# Designing an antibody against a Salinibacterium DUF2470 protein

The target is a DUF2470 domain-containing protein from Salinibacterium.

Target sequence: MSTFSDDVVTAITNYMNTSQPGITLQIVRALGGVADAESATMTSFDEKRAVFTATVAGQESRVEVPWSHELHSRDEVRADLFLLYERATAAQGN

Starting antibody Fv, numbered sequentially along each chain: VH: EVQLLESGGGLVRPGGSLRLSCAASEFTFRIFLFVWVRQAPGKGLEWVSAINLFDGSTYYADSVKSRFTISRDNSKNTLYLQMNSLRAEDTAVYYCARDYGLIGVELDLWGRGTLVTVSS VL: QSVLTQPPSVSAAPGQKVAVSCSGSSSDTGSGLVSWYQQLPGTAPKLLIYDNNKRPSGIPDRFSGSKSGTSATLGITGLQTGDEADYYCGTDGGDGHRVVFGGGTRLTVL

Folding the sequences together gives this model.
Amino acid sequence: MSTFSDDVVTAITNYMNTSQPGITLQIVRALGGVADAESATMTSFDEKRAVFTATVAGQESRVEVPWSHELHSRDEVRADLFLLYERATAAQGN
Amino acid sequence: EVQLLESGGGLVRPGGSLRLSCAASEFTFRIFLFVWVRQAPGKGLEWVSAINLFDGSTYYADSVKSRFTISRDNSKNTLYLQMNSLRAEDTAVYYCARDYGLIGVELDLWGRGTLVTVSS
Amino acid sequence: QSVLTQPPSVSAAPGQKVAVSCSGSSSDTGSGLVSWYQQLPGTAPKLLIYDNNKRPSGIPDRFSGSKSGTSATLGITGLQTGDEADYYCGTDGGDGHRVVFGGGTRLTVL
Repeated sequence: MSTFSDDVVTAITNYMNTSQPGITLQIVRALGGVADAESATMTSFDEKRAVFTATVAGQESRVEVPWSHELHSRDEVRADLFLLYERATAAQGN
Repeated sequence: EVQLLESGGGLVRPGGSLRLSCAASEFTFRIFLFVWVRQAPGKGLEWVSAINLFDGSTYYADSVKSRFTISRDNSKNTLYLQMNSLRAEDTAVYYCARDYGLIGVELDLWGRGTLVTVSS
Repeated sequence: QSVLTQPPSVSAAPGQKVAVSCSGSSSDTGSGLVSWYQQLPGTAPKLLIYDNNKRPSGIPDRFSGSKSGTSATLGITGLQTGDEADYYCGTDGGDGHRVVFGGGTRLTVL
């Protein structure tokens, strides 16, 4: 059904949410169009985009951030997450 | 040929310094975590240090904290370990390793190791 | 202080099977994910098992891993003389950023 197994999606989303919540929030603020997000979690992804939930004043909204291209492997997801981080950081003047 | 290759080991007196290098080839270096692991003669594996991929945060075993500094140069695909105030108990083969895991430990690529001997 | 306990040695004849244990406290097993490494004499370690029970490409299925609670097991079936090596378990140490290795187990194939 999807390009990525549930195990791969769970591992990567859990890593982003537990180990990199600050980077996850930066991606949502800078690339997801929710500049005033107070928190964010990565909820899933497929070959075309990463999916997040952003929270503003207790209200949740779904946020999608496209990958740079259609992804076909765990290696490509790892590389494109790093690309999202670089783009989010550059957008915030860092 | 995906590989890691350590260099910079040698004989040094107690209190001296060495810098180890770990050259990576044929994979995208900047998107991985890296560790240094050492093995004293006849002993088991001991984690020494790690450097994270996103923010470059560094971590150290208590036995080397403040004396060793891990760093990376993504433009040269090279990992470093600066070792200062060396002691006899630092004598070991030093391995660099790539950590493929985002959760848990998955050291899927190891160098051949470089020997550091600290002796008067 | 994180400690993973492995038996210092195990032995079995060619063609037989053996299990190598790795146990620690709840704080020592970290994320709950255990990896296993083989070190042949005079060589660098090699990853055998990750995420408790998964094999990297190129590792034959006679190597297996399991975990129950804070105890993990590496299983090796159809033993060959080339399996004589030291075997280490490893975890993230409970704090998510360091690596904890077991003391190692020497396998002798008689």

Every structure here is computed, and every gain, loss or tie is an estimate rather than a measurement.

## The heavy-chain loops around target Tyr15 and Arg78

Round 1. Heavy Ile31 touches target Phe82 and hydrogen-bonds through its backbone to target Arg78, while heavy Leu102 lies against target Tyr15 and Arg78. What does heavy I31L/L102P do?

Result: Predicted affinity is about the same, so the starting design remains the parent, the best design so far. Heavy Leu31 keeps target Phe82, and heavy Pro102 meets target Ile12 and Tyr15. Both let go of Arg78, a loss the new packing may offset.

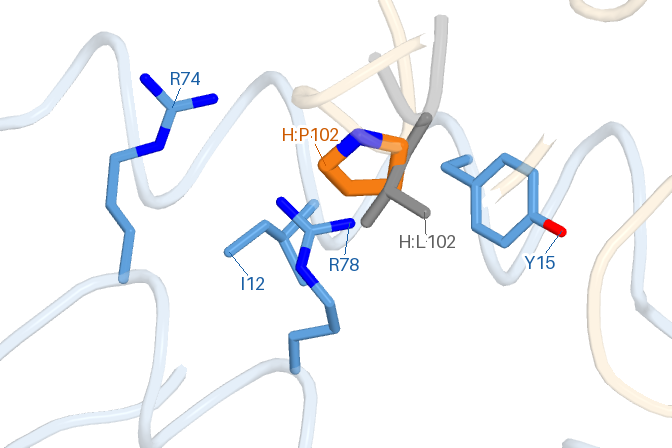
Heavy L102P beside target Ile12, Tyr15, Arg74 and Arg78, with the old side chain gray, the new one orange and target residues blue. Dashes in these pictures mark polar contacts in a single prediction; the discussion ignores those that don't recur across predictions.

Round 2. Heavy Phe32 rests on target Arg78, heavy Phe54 on target Gln20, Ile23, Phe82 and Tyr85, and heavy Ile103 grazes target Ala11. How does heavy F32E/F54T/I103Y fare?

Result: It ranks worse, and no reliable binding arrangement emerges. Losing two aromatic rings plausibly costs packing, but no single substitution can be blamed.

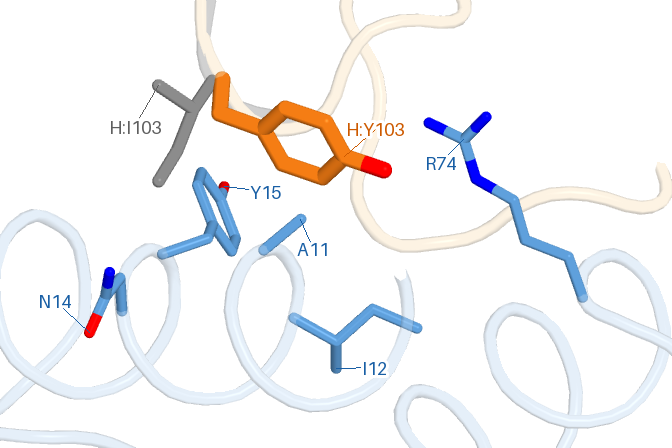
Heavy I103Y overlaid on the parent's pose, near target Ala11, Tyr15 and Arg74.

Round 3. What if heavy I103Q alone replaces the isoleucine that skims target Ala11?

Result: Predicted affinity rises, and this becomes the parent. Heavy Gln103 settles against target Ala11, and heavy Leu102 gains target Ile12. A longer, flexible side chain may fit here more easily than branched isoleucine.

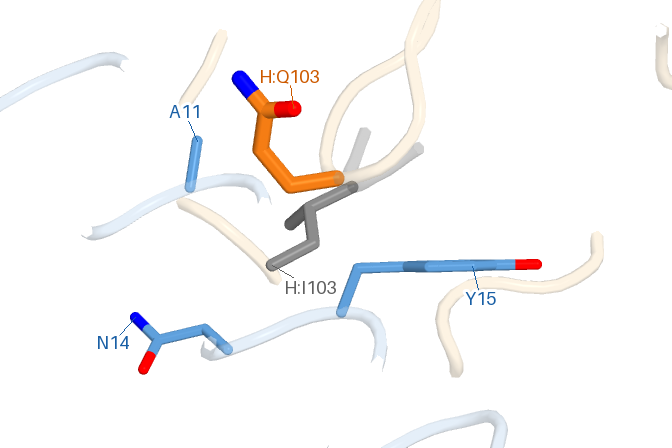
Heavy I103Q with target Ala11, Asn14 and Tyr15.

Round 4. Heavy Leu53 touches target Phe82. Heavy Tyr100 lies against target Arg74 and Asp75, hydrogen-bonding to Asp75 and, through its backbone, to Arg78. What follows from heavy L53Y/Y100W?

Result: The variant ranks level with the parent and is set aside. Both new rings add packing against target Arg78, but the bonds to Asp75 disappear, and heavy Phe54 loses a contact with target Tyr15. Gains and losses may cancel.

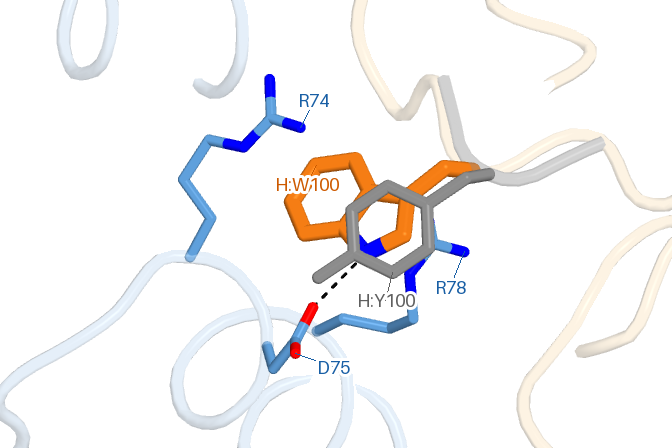
Heavy Y100W with target Arg74, Asp75 and Arg78.

Round 5. In this parent, heavy Ile31 contacts target Arg78, Ala79 and Phe82, with its backbone bonded to Arg78. How does heavy I31T compare?

Result: It is predicted to bind about equally well, and the parent stays. The smaller threonine still touches target Arg78 and Phe82, which seems enough despite losing Ala79 and the backbone bond.

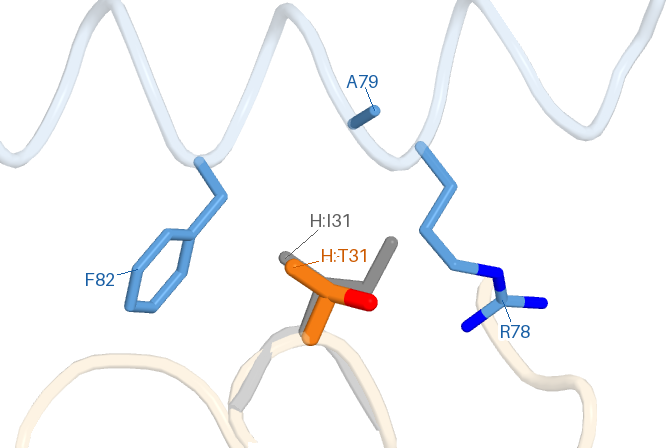
Heavy I31T with target Arg78, Ala79 and Phe82.

Round 6. Next to that same heavy Ile31, heavy Phe32 leans on target Arg78, while heavy Glu106 forms a salt bridge with target Arg74. What about heavy I31T/F32Y/E106D?

Result: This is expected to be a far stronger binder, and all three substitutions carry forward. Heavy Thr31 hydrogen-bonds to target Arg78 through both backbone and side chain. Heavy Tyr32 bonds to target Asp75 and Arg78, while heavy Tyr100 gives up its Asp75 bond. Heavy Asp106 keeps the bridge to target Arg74, now joined by light Asp51, and heavy Leu53 reaches target Arg78.

A richer polar network around these charged residues probably explains the gain. I31T alone is neutral, so the other substitutions matter, separately or in combination with it.

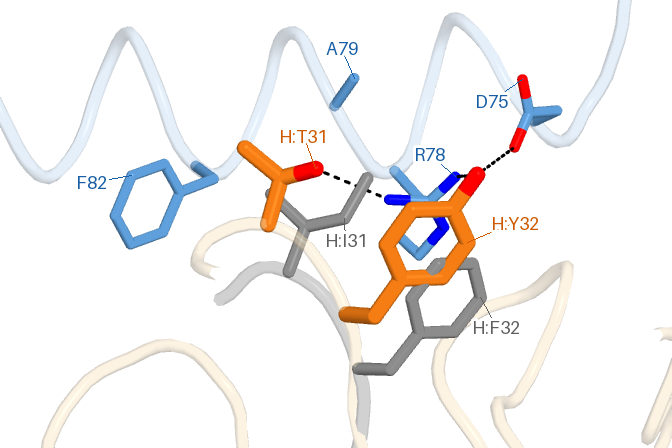
Heavy I31T/F32Y with target Asp75, Arg78, Ala79 and Phe82.

## The aromatic contacts and their surroundings

Round 7. Heavy Arg30 touches target Phe82 and pairs with Glu86. Heavy Phe54 nestles among target Tyr15, Gln20, Ile23, Leu81, Phe82 and Tyr85, and heavy Tyr100 covers target Arg74 and Asp75. What does heavy R30Q/F54L/Y100E bring?

Result: Predicted affinity falls sharply. Heavy Gln30 keeps target Phe82 but loses the salt bridge. Heavy Leu54 gains target Met16 but loses Tyr15 and Leu81. Heavy Glu100 retains only the backbone bond to target Arg78, and its charge may repel Asp75. Any of these could contribute.

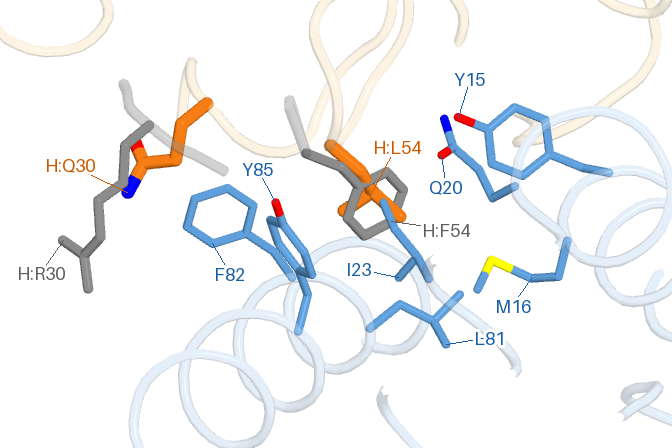
Heavy R30Q/F54L with target Tyr15, Met16, Ile23, Leu81, Phe82 and Tyr85.

Round 8. Heavy Tyr32 bonds to target Asp75 and Arg78, and heavy Phe54 occupies the largely hydrophobic patch just described. What happens with heavy Y32L/F54L?

Result: The pair is predicted to destabilize the complex greatly, and the antibody cannot be placed with confidence. Leucine offers neither a flat ring nor a hydroxyl, suggesting that hydrophobicity alone is insufficient at one or both sites.

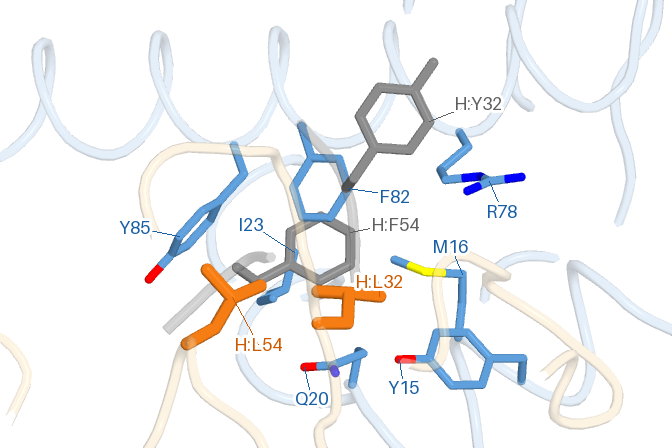
Heavy Y32L/F54L with target Tyr15, Ile23, Arg78, Phe82 and Tyr85.

Round 9. Light Asp92 has no lasting contact with the target. What does lengthening it through light D92E do?

Result: Predicted binding hardly moves, and the parent is kept. Glutamate preserves the charge and likewise makes no steady contact.

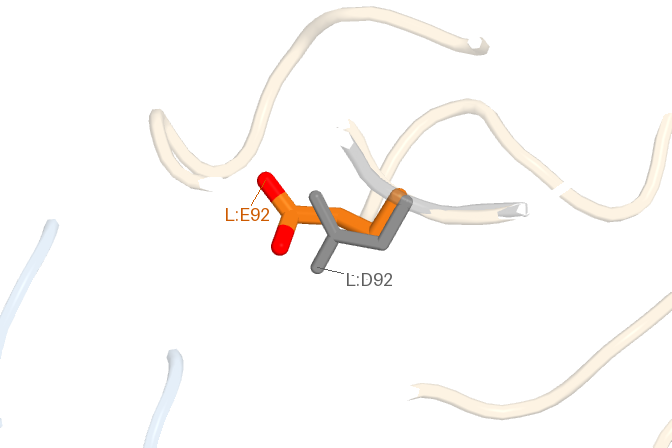
Light D92E, with no target residue close enough to draw.

Round 10. Light Leu33 brushes target Asp7, Ala11 and Arg74, while heavy Tyr32 holds target Asp75 and Arg78. How does heavy Y32A with light L33D rank?

Result: It ranks far worse, and the antibody sits differently. Heavy Ala32 touches target Arg78 without the hydrogen bonds, and light Asp33 finds no stable partner. The lost bonds, or an acid placed near target Asp7, may be responsible.

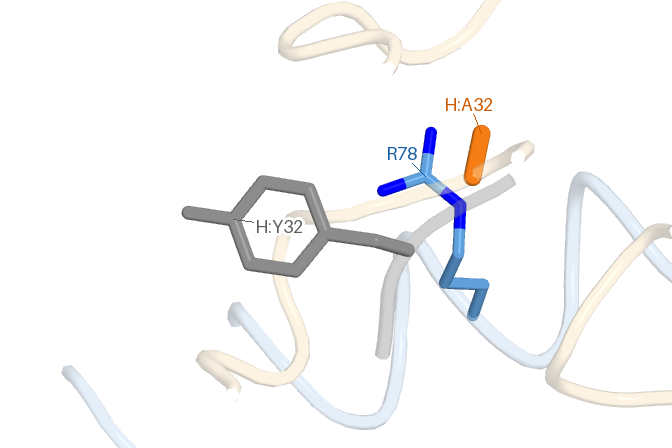
Heavy Y32A beside target Arg78, with the parent overlaid on the variant's pose.

Round 11. Heavy Asp55 just reaches target Tyr85, and heavy Leu102 fits against target Ile12, Tyr15 and Arg78. What comes of heavy D55L/L102Y?

Result: A much weaker binder is expected, with no dependable pose to inspect. Tyrosine may be too bulky for the leucine's site, though removing the aspartate could also matter.

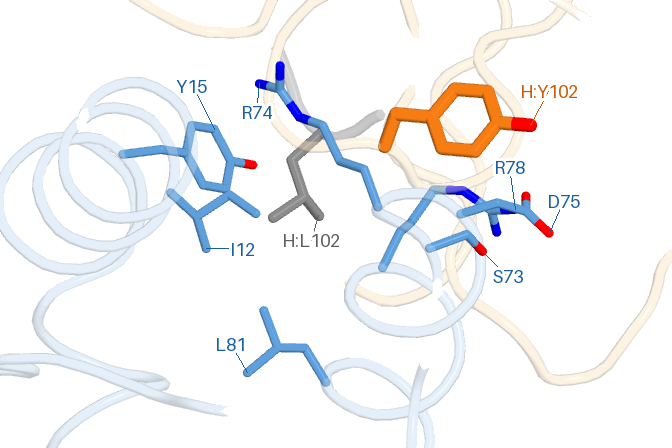
Heavy L102Y overlaid on the parent's pose, near target Ile12, Tyr15, Arg78 and Leu81.

## The light-chain edge and the heavy-chain loops

Round 12. Neither light Asp92 nor light His97 consistently touches the target. What is the effect of light D92E/H97P?

Result: The pair is predicted to stabilize the complex and joins the parent. Light Pro97 rests against target Tyr15, which light Glu92 grazes and heavy Phe54 releases. Heavy Tyr59 gains a hydrogen bond to target Gln20, heavy Leu102 reaches target Leu81, and light Leu33 meets target Asp7. Since D92E alone is neutral, proline is the likely driver, perhaps because its rigid ring suits an aromatic face.

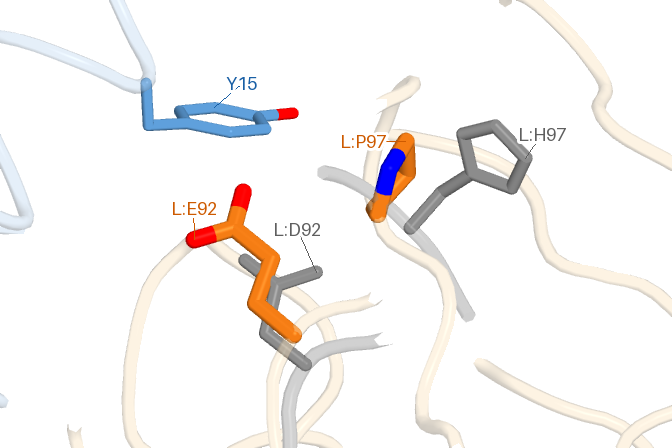
Light D92E/H97P with target Tyr15.

Round 13. Heavy Gln103 now touches target Tyr15 and hydrogen-bonds to target Arg74 and the Ala11 backbone; light Glu92 skims the same tyrosine. What happens on reverting both, with heavy Q103I and light E92D?

Result: Predicted affinity holds roughly steady, leaving the parent in place. Heavy Ile103 keeps target Tyr15 without the hydrogen bonds, light Asp92 disengages, and heavy Leu102 loses target Ile12 and Leu81. A new backbone bond from heavy Gly101 to target Arg74 may compensate. Glutamine's earlier advantage seems to depend on context.

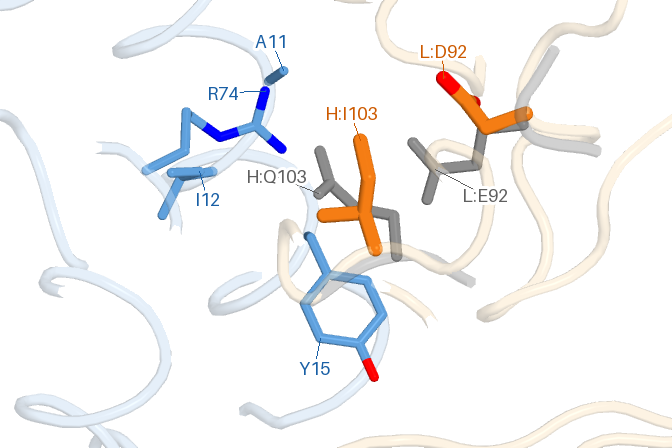
Heavy Q103I and light E92D with target Ala11, Ile12, Tyr15 and Arg74.

Round 14. Heavy Phe54 contacts target Met16, Gln20, Ile23, Leu81, Phe82 and Tyr85, while heavy Asp55 lightly touches target Ile23 and Tyr85. Where does heavy F54Y/D55G land?

Result: It is predicted to bind far worse. Heavy Tyr54 retains only target Ile23 and Tyr85, and heavy Gly55 makes no lasting contact. Heavy Leu53, Tyr59 and Gln103 lose contacts too, although heavy Leu33 gains target Tyr15 and light Pro97 gains target Ser19. The hydroxyl may be hard to bury, or glycine may loosen the loop.

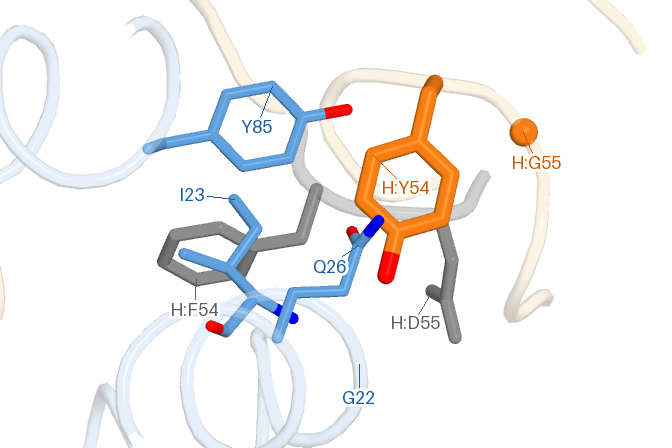
Heavy F54Y/D55G near target Gly22, Ile23, Gln26 and Tyr85, with the parent overlaid on the variant's pose.

Round 15. Heavy Tyr100 lies against target Arg74 and Asp75, and light Ser31 against target Ala11. What do heavy Y100F and light S31T do together?

Result: The variant is predicted to bind better and becomes the parent. Heavy Phe100 loses target Arg74 but keeps Asp75 and its backbone bond to Arg78. Light Thr31 shifts to target Thr10 and hydrogen-bonds to Asn14. That bond may help, and the tyrosine hydroxyl, no longer bonded to Asp75, looks dispensable, but neither substitution is tested alone.

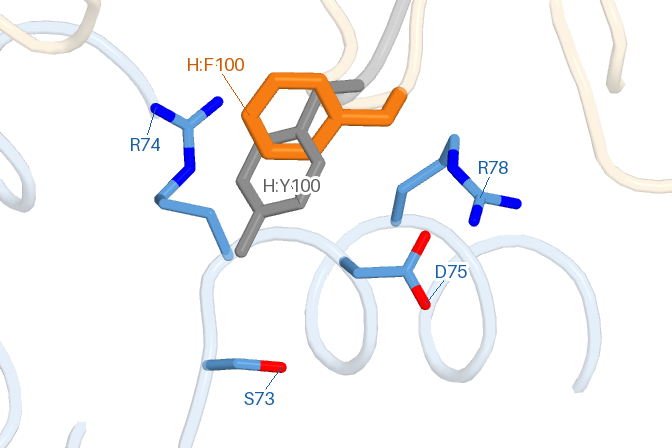
Heavy Y100F with target Ser73, Arg74, Asp75 and Arg78.

Round 16. Light Asp95 grazes target Ser19. What does reversing its charge with light D95K do?

Result: The ranking is essentially unchanged, and the parent stays. Light Lys95 only brushes target Thr18 and Ser19, both uncharged, which may explain the indifference. Light Pro97 loses target Tyr15 with no evident cost, which the contacts do not explain.

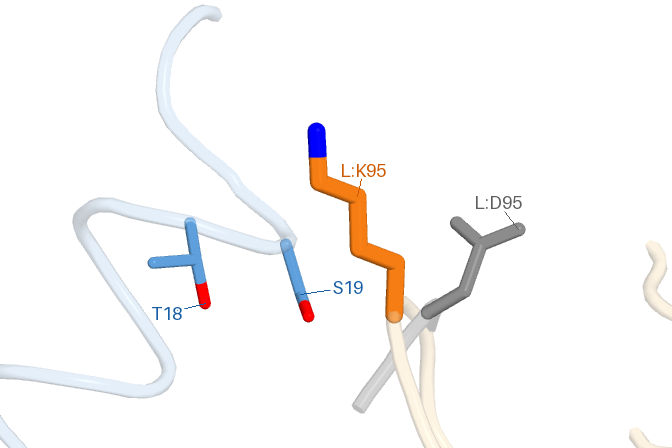
Light D95K with target Thr18 and Ser19.

## The whole interface

The best design comes from round 15 and ranks far better than the start. It carries heavy I31T/F32Y/Y100F/I103Q/E106D and light S31T/D92E/H97P, and its interface is predicted with confidence.

Final design: VH: EVQLLESGGGLVRPGGSLRLSCAASEFTFRTYLFVWVRQAPGKGLEWVSAINLFDGSTYYADSVKSRFTISRDNSKNTLYLQMNSLRAEDTAVYYCARDFGLQGVDLDLWGRGTLVTVSS VL: QSVLTQPPSVSAAPGQKVAVSCSGSSSDTGTGLVSWYQQLPGTAPKLLIYDNNKRPSGIPDRFSGSKSGTSATLGITGLQTGDEADYYCGTEGGDGPRVVFGGGTRLTVL

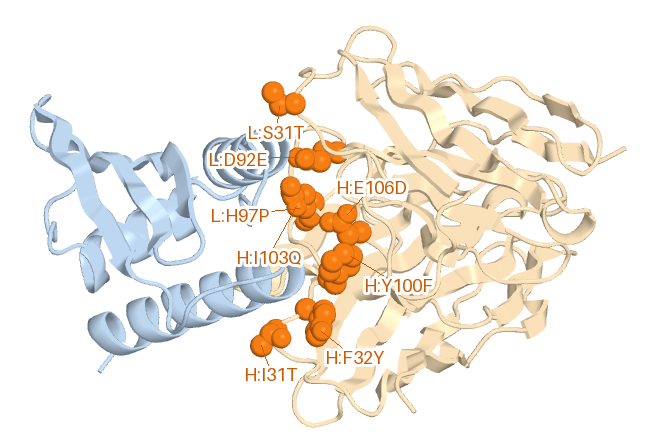
The final complex, with the target pale blue, the antibody pale orange and side chains that differ from the start as orange spheres.

Around target Arg74, Asp75 and Arg78, the predictions favor polar partners: hydroxyls on heavy Thr31 and Tyr32, and carboxylates on heavy Asp106 and light Asp51. Heavy Phe100 adds a ring against target Asp75, and heavy Arg30 supplies a positive charge for target Glu86.

On the hydrophobic surface, they favor heavy Phe54 against target Ile23, Phe82 and Tyr85, and compact heavy Leu102 and light Pro97 against target Tyr15. At the edge, small, polar light Thr31 suits target Asn14, while light positions 92 and 95 tolerate the changes tried.

The predictions disfavor variants that remove the ring at heavy 32, replace heavy Phe54 or put tyrosine at heavy 102. Each of those changes comes with other substitutions, so the individual warnings remain inferences.